User: How does a nanobody grip a site where greasy leucine and phenylalanine side chains lie among charged residues and exposed backbone? The target is a repressor protein from an unclassified Caudoviricetes phage, possibly just one domain of it.

Target: MGFKERFTQLRKELGLTQEQLAEKLGMGYTRTAISAWEVGRNEPSNSDTVKIAEFFGVSTDYLLGKTDIRNIEDEFKTIYSKEIEGLTEEEIKEALEFYKVIKNRRKKEK

Starting nanobody: QVQLVESGGGLVQPGRSLRLSCAASGYISSNSIMAWYRQAPGKQRELVASINGVDITNYADSVKGRFTISRDNGKNTVYLQMNSLKPEDTAVYYCNVPDLDYWGQGTQVTVSS

A model of the two together, with the target as the first chain:
């Protein structure tokens, strides 16, 4: 699954038309540009990809098809769902921040 | 196995307000989308409002300016503040997590004079 499929899915999950999405993304975005991305006629720029990822709350890697996991929180939840059962929301947030630190440390060592 | 439980429905007169709540019984990612749908008798289920993990919202045209979706600090509870209620708002209101296809059992809202 690549950008066009994931972009379309994210728009539809929020219930937005292409026109509504263009309006919410703001200046420089038109329904025509969004339509062209969804059918695969055009590719988004790197800056568009970052803005779209931020708008939908997903990673750029997810949006570009490099992973099936939308963000680091979903990764954490998938791996440790049983271990966080019974924890308070504050405890889960602390564990997630710890996980983010460990993941960043591993990237630096490579 | 996340369960969604709606509450806050009831019978009210036109022009009044109601606040619906939907609580998840398990962990929901702060990045998950949560939404309200409604279904009137003999009609198809329709989106009322949705909110994503970075607080981008969407509303059906019929409720814009009257309804407000919000989500609590923990992201496990979503609310629908319904102001200036009209008889055409009468429906069963369902909570939904679209990317996981989770649905609540629904809560009845009846607006009648």
């Amino acid at each position: 699954m690549g950008f066009k499929e994931r972009f379309t899915q994210l728009r539809k999950e929020l219930g937005l038309t292409q026109e509504q999405l263009a309006e919410k993304l703001g200046m420089g975005y038109t329904r025509t540009a969004i339509s062209a991305w969804e059918v695969g006629r055009n590719e988004p720029s790197n800056s568009d990809t970052v803005k779209i990822a931020e708008f939908f709350g997903v990673s750029t890697d997810y949006l570009l098809g490099k992973t099936d996991i939308r963000n680091i929180e979903d990764e954490f939840k998938t791996i440790y769902s049983k271990e966080i059962e019974g924890l308070t929301e504050e405890e889960i947030k602390e564990a997630l921040e710890f996980y983010k630190v460990i993941k960043n440390r591993r990237k630096k060592e490579k | 196995q996340v369960q969604l439980v709606e509450s806050g429905g009831g019978l009210v007169q036109p022009g009044r307000s109601l606040r619906l709540s939907c609580a998840a019984s398990g962990y929901i990612s702060s990045n998950s989308i949560m939404a309200w749908y409604r279904q009137a008798p003999g009609k198809q289920r329709e989106l009322v409002a949705s909110i994503n993990g970075v607080d981008i919202t969407n509303y059906a045209d019929s409720v814009k300016g009257r309804f407000t979706i919000s989500r609590d600090n923990g992201k496990n509870t979503v609310y629908l503040q319904m102001n200036s209620l009209k008889p055409e708002d009468t429906a069963v209101y369902y909570c939904n997590v679209p990317d996981l296809d989770y649905w609540g059992q629904g809560t009845q809202v009846t607006v009648s004079s």

Model: It has to cover the greasy surface without leaving polar groups stranded. All structures and binding outcomes here are computed, not measured. Numbering is sequential along each chain, with no antibody scheme. Each step mutates the incumbent, the best nanobody so far, and only an improvement is carried forward.

User: In CDR1, Ser30 hydrogen-bonds to target Glu73 through both backbone and side chain. Would S30Y disrupt binding?

Model: No, predicted binding looks undisturbed. Tyr30 rests against Glu73 without those bonds, while the nanobody's Tyr27 and Ile56 lose some hydrophobic contacts. The new packing may offset the losses. The starting design remains the incumbent.

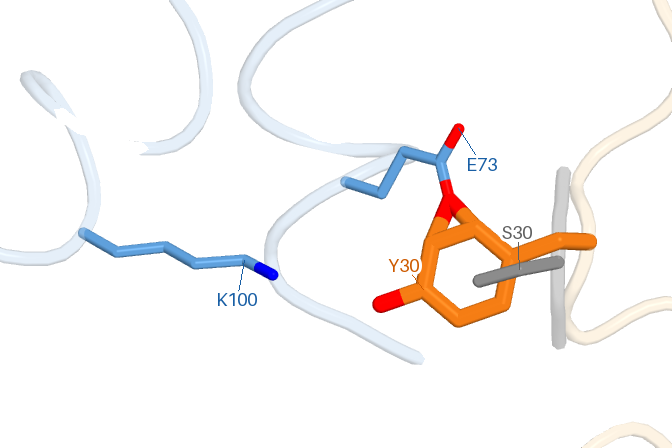
S30Y near target Glu73 and Lys100, with the old side chain gray, the new one orange and target residues blue. Dashes in these pictures mark polar contacts in a single prediction; the discussion ignores those that don't recur across predictions.

User: In CDR2, Asn52 hydrogen-bonds to the backbone of target Phe55, and Asp55 has no lasting contact. True or false: N52D with D55G would favor binding.

Model: False; predicted binding is far worse, with no reliable docking. Aspartate cannot donate a hydrogen bond as asparagine does, and glycine may loosen the loop. Either could be responsible.

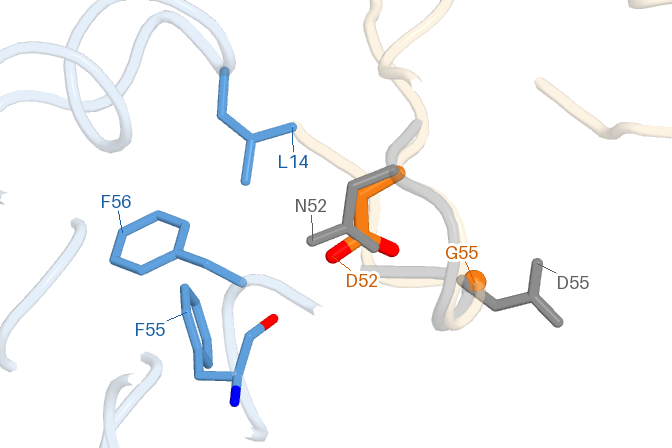
N52D and D55G overlaid on the incumbent's pose, near target Leu14, Phe55 and Phe56.

User: Tyr27 lies against target Lys77, Ile84 and Ile92, and Asn52 has that backbone bond. How does Y27G with N52L change affinity?

Model: The prediction is that it rises, and this becomes the incumbent. Gly27 only grazes target Lys77 and Thr78, but Leu52 settles against Leu14, Phe55 and Phe56. The nanobody's Asn31 loses target Asn71, and its Ile56 loses Leu14. Covering the hydrophobic patch plausibly drives the gain, though the mutations come together.

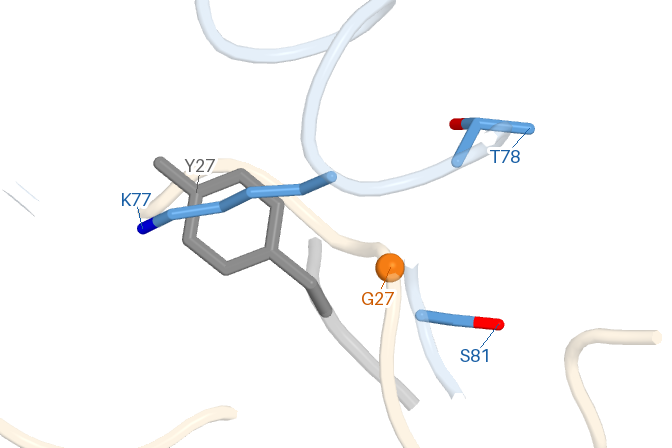
Y27G near target Lys77, Thr78 and Ser81, with the old binder overlaid on the new pose.

User: Leu52 now covers those three hydrophobic target residues. Is binding enhanced by L52I?

Model: No, it is predicted to be greatly diminished, and the model cannot place the nanobody with confidence. Isoleucine is just as greasy but branches closer to the backbone, so its shape probably suits this spot poorly.

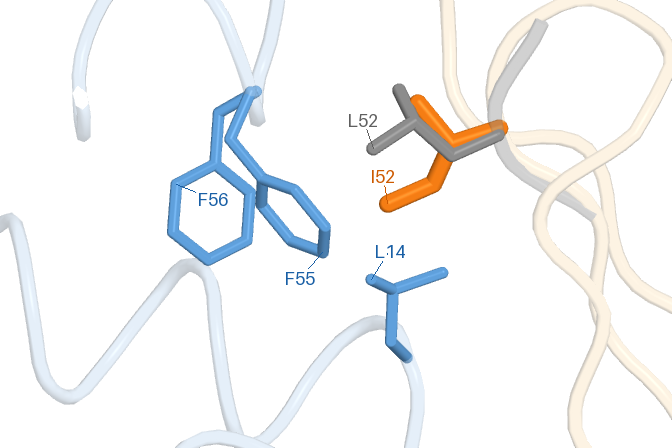
L52I overlaid on the incumbent's pose, beside target Leu14, Phe55 and Phe56.

User: Ser50 touches target Leu14 and hydrogen-bonds to its backbone. Pick the word for S50Y's binding: stronger or weaker?

Model: Much weaker in the prediction, with no dependable pose. Serine's short reach implies that the chains sit close here, probably too close for a ring.

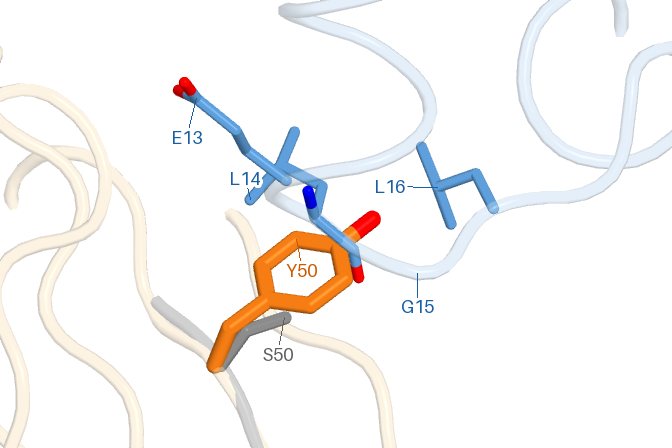
S50Y overlaid on the incumbent's pose, near target Glu13, Leu14, Gly15 and Leu16.

User: In CDR3, Asp99 lies against target Arg70 in a salt bridge, with the like-charged Asp74 nearby. Would D99E disrupt binding?

Model: No, it enhances predicted binding and joins the incumbent. Glu99 has the same partners, so the contacts don't explain the gain. Its extra methylene may let the charges settle more comfortably.

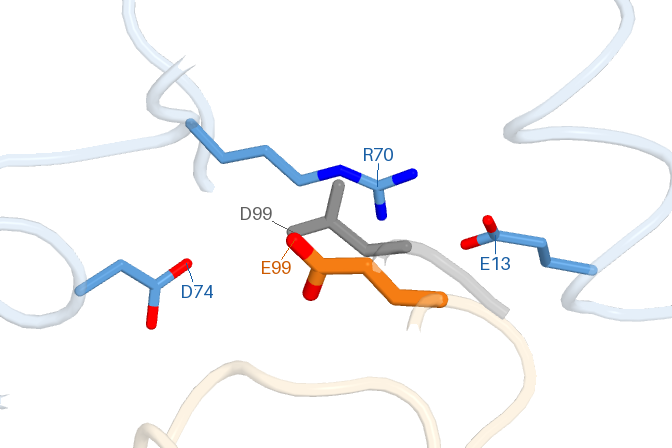
D99E among target Glu13, Arg70 and Asp74.

User: Ile28 grazes target Lys77, Ser30 bonds to Glu73, and Ile51 brushes Leu14. True or false: I28L, S30D and I51V together would favor binding.

Model: False; they are predicted to disfavor it. Leu28 gains a backbone bond to Lys77 and Val51 stays marginal, while Asp30 replaces the bonds to Glu73 with a meeting of negative charges. That repulsion is the likeliest cost.

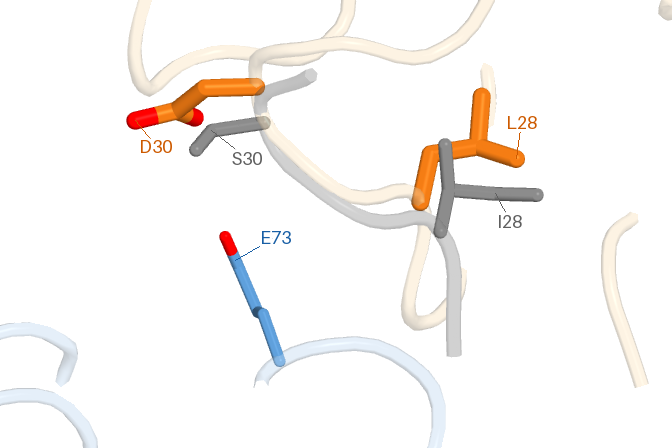
S30D and I28L, with target Glu73.

User: Ser30 still holds target Glu73, Asn31 skims Phe56, and Ile56 rests on Phe55. How do S30L, N31S and I56V change affinity?

Model: They probably lower it, according to the model. Leu30 gives up Glu73 and hardly reaches target Asp74. Ser31 makes backbone bonds to Arg70 and Asp74, and Val56 keeps Phe55. The new bonds apparently don't compensate, but no single culprit is established.

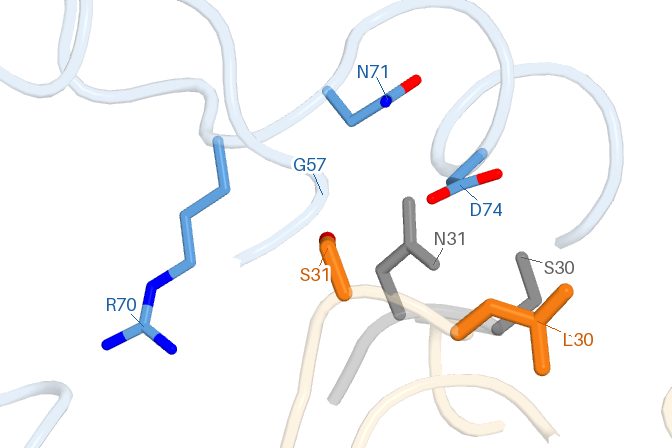
N31S and S30L near target Arg70, Asn71 and Asp74, with the old binder overlaid on the new pose.

User: Gly27 grazes target Lys77, while Asn58 bonds to the backbone of Leu14 and Gly15 and touches Leu16. Is binding enhanced by G27K with N58P?

Model: No, computed binding is diminished. Lys27 lies against Lys77 and Pro58 against Leu14 and Leu16, but proline has no hydrogen-bond donor. The nanobody's Thr57 also loses its backbone bond to target Lys24. Losing these polar anchors may hurt, as may pairing two lysines.

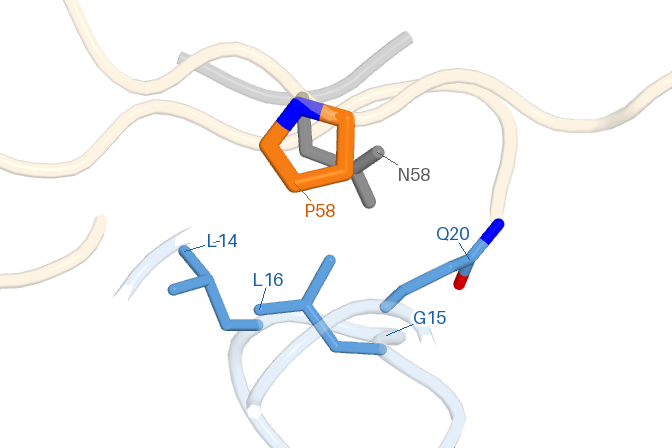
N58P beside target Leu14, Gly15, Leu16 and Gln20.

User: Pro98 rests on target Glu13. Is binding stronger or weaker with P98A?

Model: Far weaker, by prediction. Ala98 still touches Glu13, so the contacts offer little explanation. Proline's ring restricts the backbone and may hold CDR3 in a useful shape.

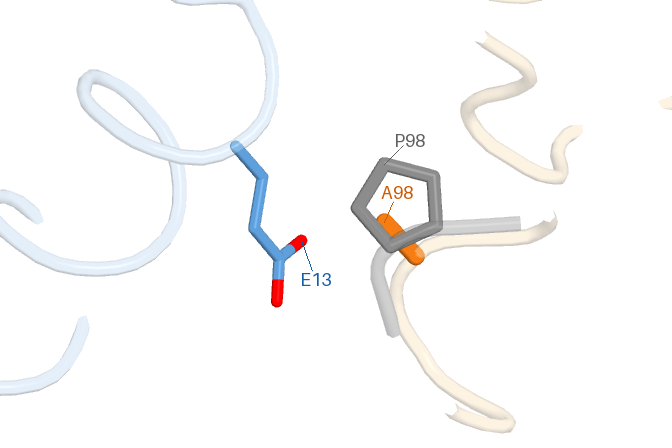
P98A against target Glu13.

User: Ile33 sits against target Glu13 and Leu14. Would I33R disrupt binding?

Model: Yes, severely in the model, which finds no convincing complex. Arginine could in principle pair with Glu13, but a long, charged side chain probably fits badly against Leu14.

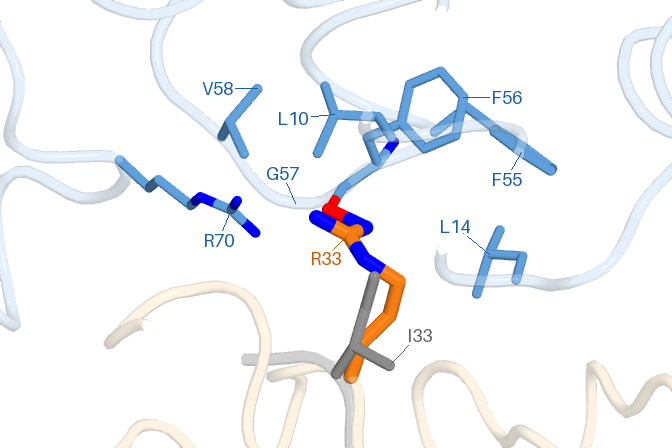
I33R near target Leu10, Leu14, Phe55, Phe56 and Arg70.

User: Leu52 covers target Leu14, Phe55 and Phe56, and Thr57 bonds through its backbone to Lys24. True or false: L52T with T57K would favor binding.

Model: False; predicted binding is about the same, so the incumbent stays. Thr52 keeps only Leu14, and Lys57 retains the backbone bond. The nanobody's Asn31 and Val54 pick up target Asn71 and Gly57, perhaps compensating, though Ser30 loses its backbone bond. Threonine branches like isoleucine, so branching alone cannot explain L52I; the smaller size may matter.

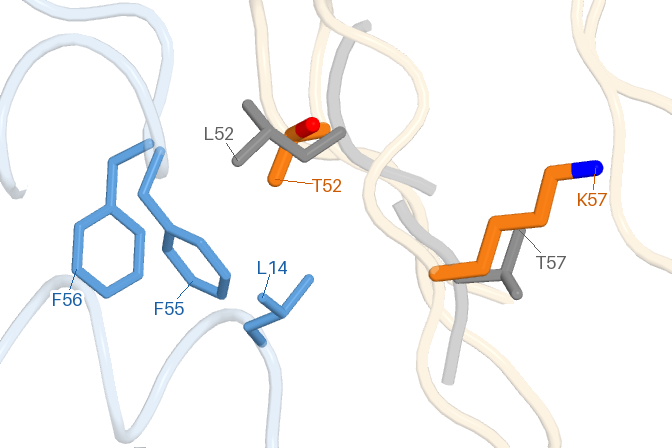
L52T and T57K, with target Leu14, Phe55 and Phe56.

User: Ser32 has no persistent target contact. How does S32G change affinity?

Model: It probably leaves predicted affinity unchanged. Gly32 finds no steady partner either, which suggests that this hydroxyl contributes little. Ser32 stays.

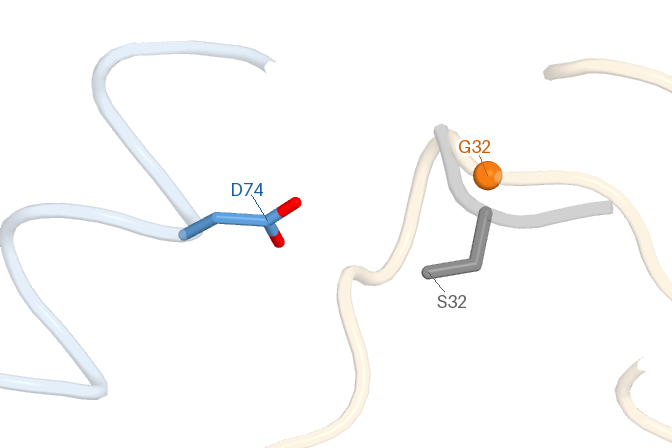
S32G near target Asp74.

User: Ser29 touches and hydrogen-bonds to target Glu73. Is binding enhanced by S29G?

Model: No, it is essentially unaltered in the prediction. Gly29 just brushes target Asp74 and Thr78. The nanobody's Ser30 releases Glu73, and both it and Asn31 form backbone bonds to Asp74. CDR1 seems able to trade one acidic partner for another. The incumbent stands.

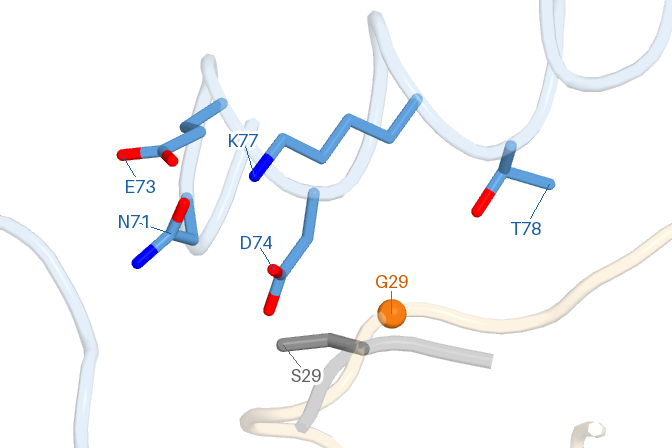
S29G near target Glu73, Asp74, Lys77 and Thr78.

User: Ser30 bonds to target Glu73, Leu52 covers the hydrophobic patch, and Asn58 holds the backbone of Leu14 and Gly15. With S30G, L52W and N58G, is binding stronger or weaker?

Model: Much weaker as modelled, without a trustworthy pose. Two hydrogen-bonding side chains vanish, and tryptophan may overcrowd the patch. Their shares of the damage cannot be separated.

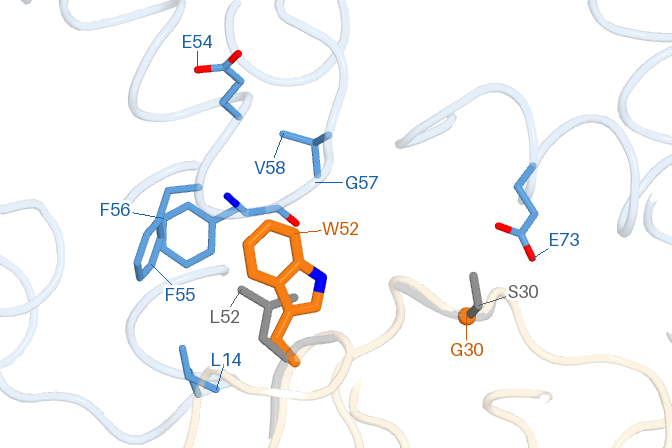
L52W and S30G overlaid on the incumbent's pose, with target Leu14, Phe55, Phe56 and Glu73.

User: Gly27 grazes target Lys77, Asn31 skims Phe56, and Leu52 remains on the patch. Would G27Y, N31R and L52N disrupt binding?

Model: Yes, predicted binding suffers. Tyr27 touches target Thr78, Arg31 touches Asn71, and Asn52 regains its bond to the Phe55 backbone. This fits leucine's hydrophobic cover being worth more than that bond, though Arg31 could contribute.

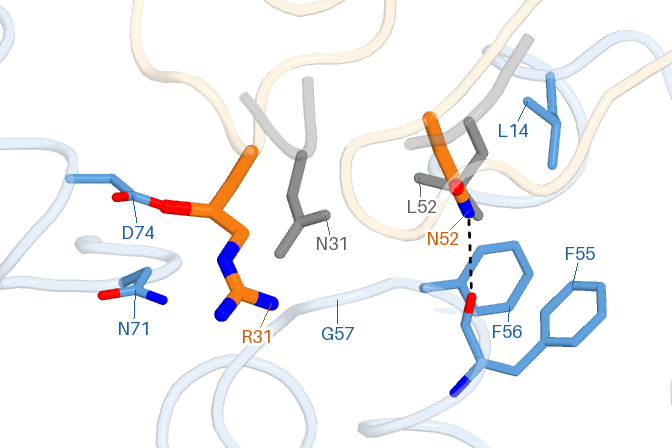
L52N and N31R near target Leu14, Phe55, Phe56 and Asn71.

User: Gly27 still hardly reaches target Lys77, and neither Val54 nor Leu100 has a steady contact. True or false: G27Y, V54N and L100F would favor binding.

Model: True in the prediction, and all three enter the incumbent. Tyr27 lies along target Asp74, Lys77 and Thr78, hydrogen-bonds to Asp74, and makes backbone bonds to Thr78 and Ser81. Phe100 also meets Thr78, while Asn54 finds no partner. Ser29 gains packing on Asp74, but Ser30 loses its bonds to Glu73 and Glu99 its salt bridge. The two rings plausibly outweigh those losses by gripping one helix, though no mutation is isolated.

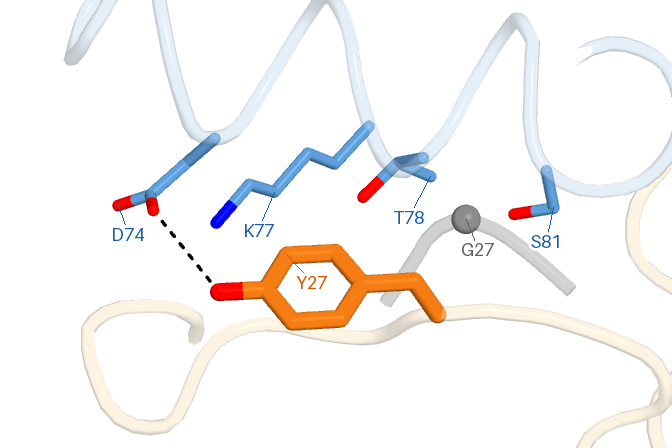
G27Y beside target Asp74, Lys77, Thr78 and Ser81.

User: Ser50 touches target Leu14 and bonds to its backbone, Ile51 brushes it, and Phe100 rests on Thr78. How do S50A, I51L and F100Y change affinity?

Model: They are expected to lower it. Ala50 keeps the packing but loses the bond, Leu51 stays marginal, and Tyr100 trades Thr78 for a hydrogen bond to target Asp74. Either the missing serine hydroxyl or the lost ring contact could account for it.

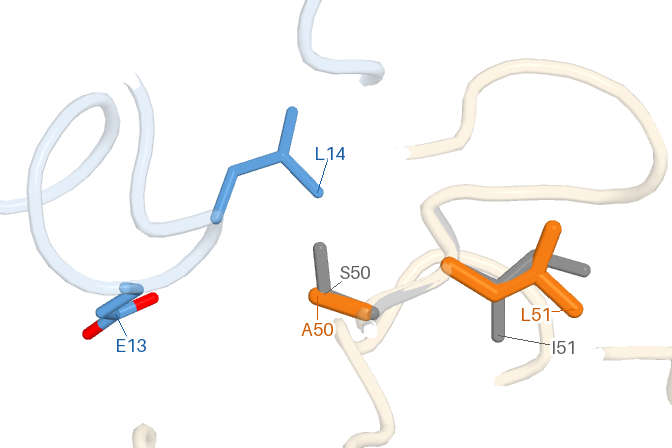
S50A and I51L near target Glu13 and Leu14, with the old binder overlaid on the new pose.

User: Ile28 grazes target Thr78, and Leu52 now rests on Leu14 and Phe56. Is binding enhanced by I28Y with L52F?

Model: No, predicted binding falls sharply. Tyr28 touches target Lys77 and makes a backbone bond to Thr78, while Phe52 leaves Leu14 for Phe55, Phe56 and Gly57. The nanobody's Ser30 and Asn31 gain bonds to target Asp74 and Glu99 recovers its salt bridge, but Tyr27 and Ser29 lose some packing. Added contacts need not mean a better fit; uncovering Leu14 may be the cost.

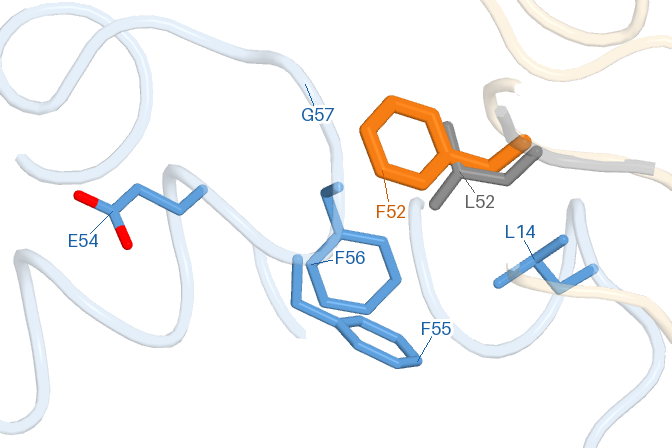
L52F among target Leu14, Phe55, Phe56 and Gly57.

User: Which design comes out best overall?

Model: The one from the G27Y, V54N and L100F step. Relative to the start it carries N52L, V54N, D99E and L100F, with Tyr27 restored. Its predicted binding is far better, and its interface is modelled with confidence.

Final nanobody: QVQLVESGGGLVQPGRSLRLSCAASGYISSNSIMAWYRQAPGKQRELVASILGNDITNYADSVKGRFTISRDNGKNTVYLQMNSLKPEDTAVYYCNVPEFDYWGQGTQVTVSS

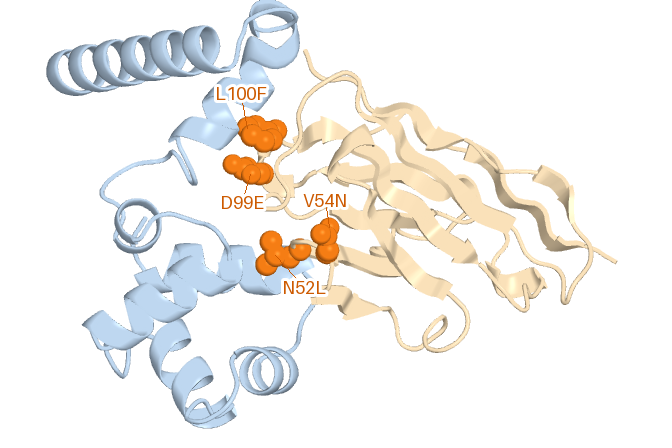
The final complex, with the target pale blue, the binder pale orange and side chains differing from the start as orange spheres.

User: What does this target want from a binder?

Model: The predictions favor moderately sized hydrophobic side chains over the target's Leu14, Phe55 and Phe56, supplied by the nanobody's Ile33, Leu52 and Ile56. Beside them they favor compact hydrogen-bonding residues, Ser50 and Asn58, for the target backbone at Leu14 and Gly15, with the backbone of Thr57 holding target Lys24.

In CDR3 they favor Pro98 against target Glu13 and glutamate over aspartate at 99, beside Arg70. The target helix from Asp74 to Ser81 appears to suit aromatic Tyr27 and Phe100, with polar Ser29 and Asn31 bonding to Asp74.

They disfavor tyrosine at 50, arginine at 33, isoleucine at 52 and alanine at 98. With less certainty, because other mutations came along, they also argue against aromatic or acidic residues at 52, an acid at 30 facing target Glu73, and removing the amide at 58.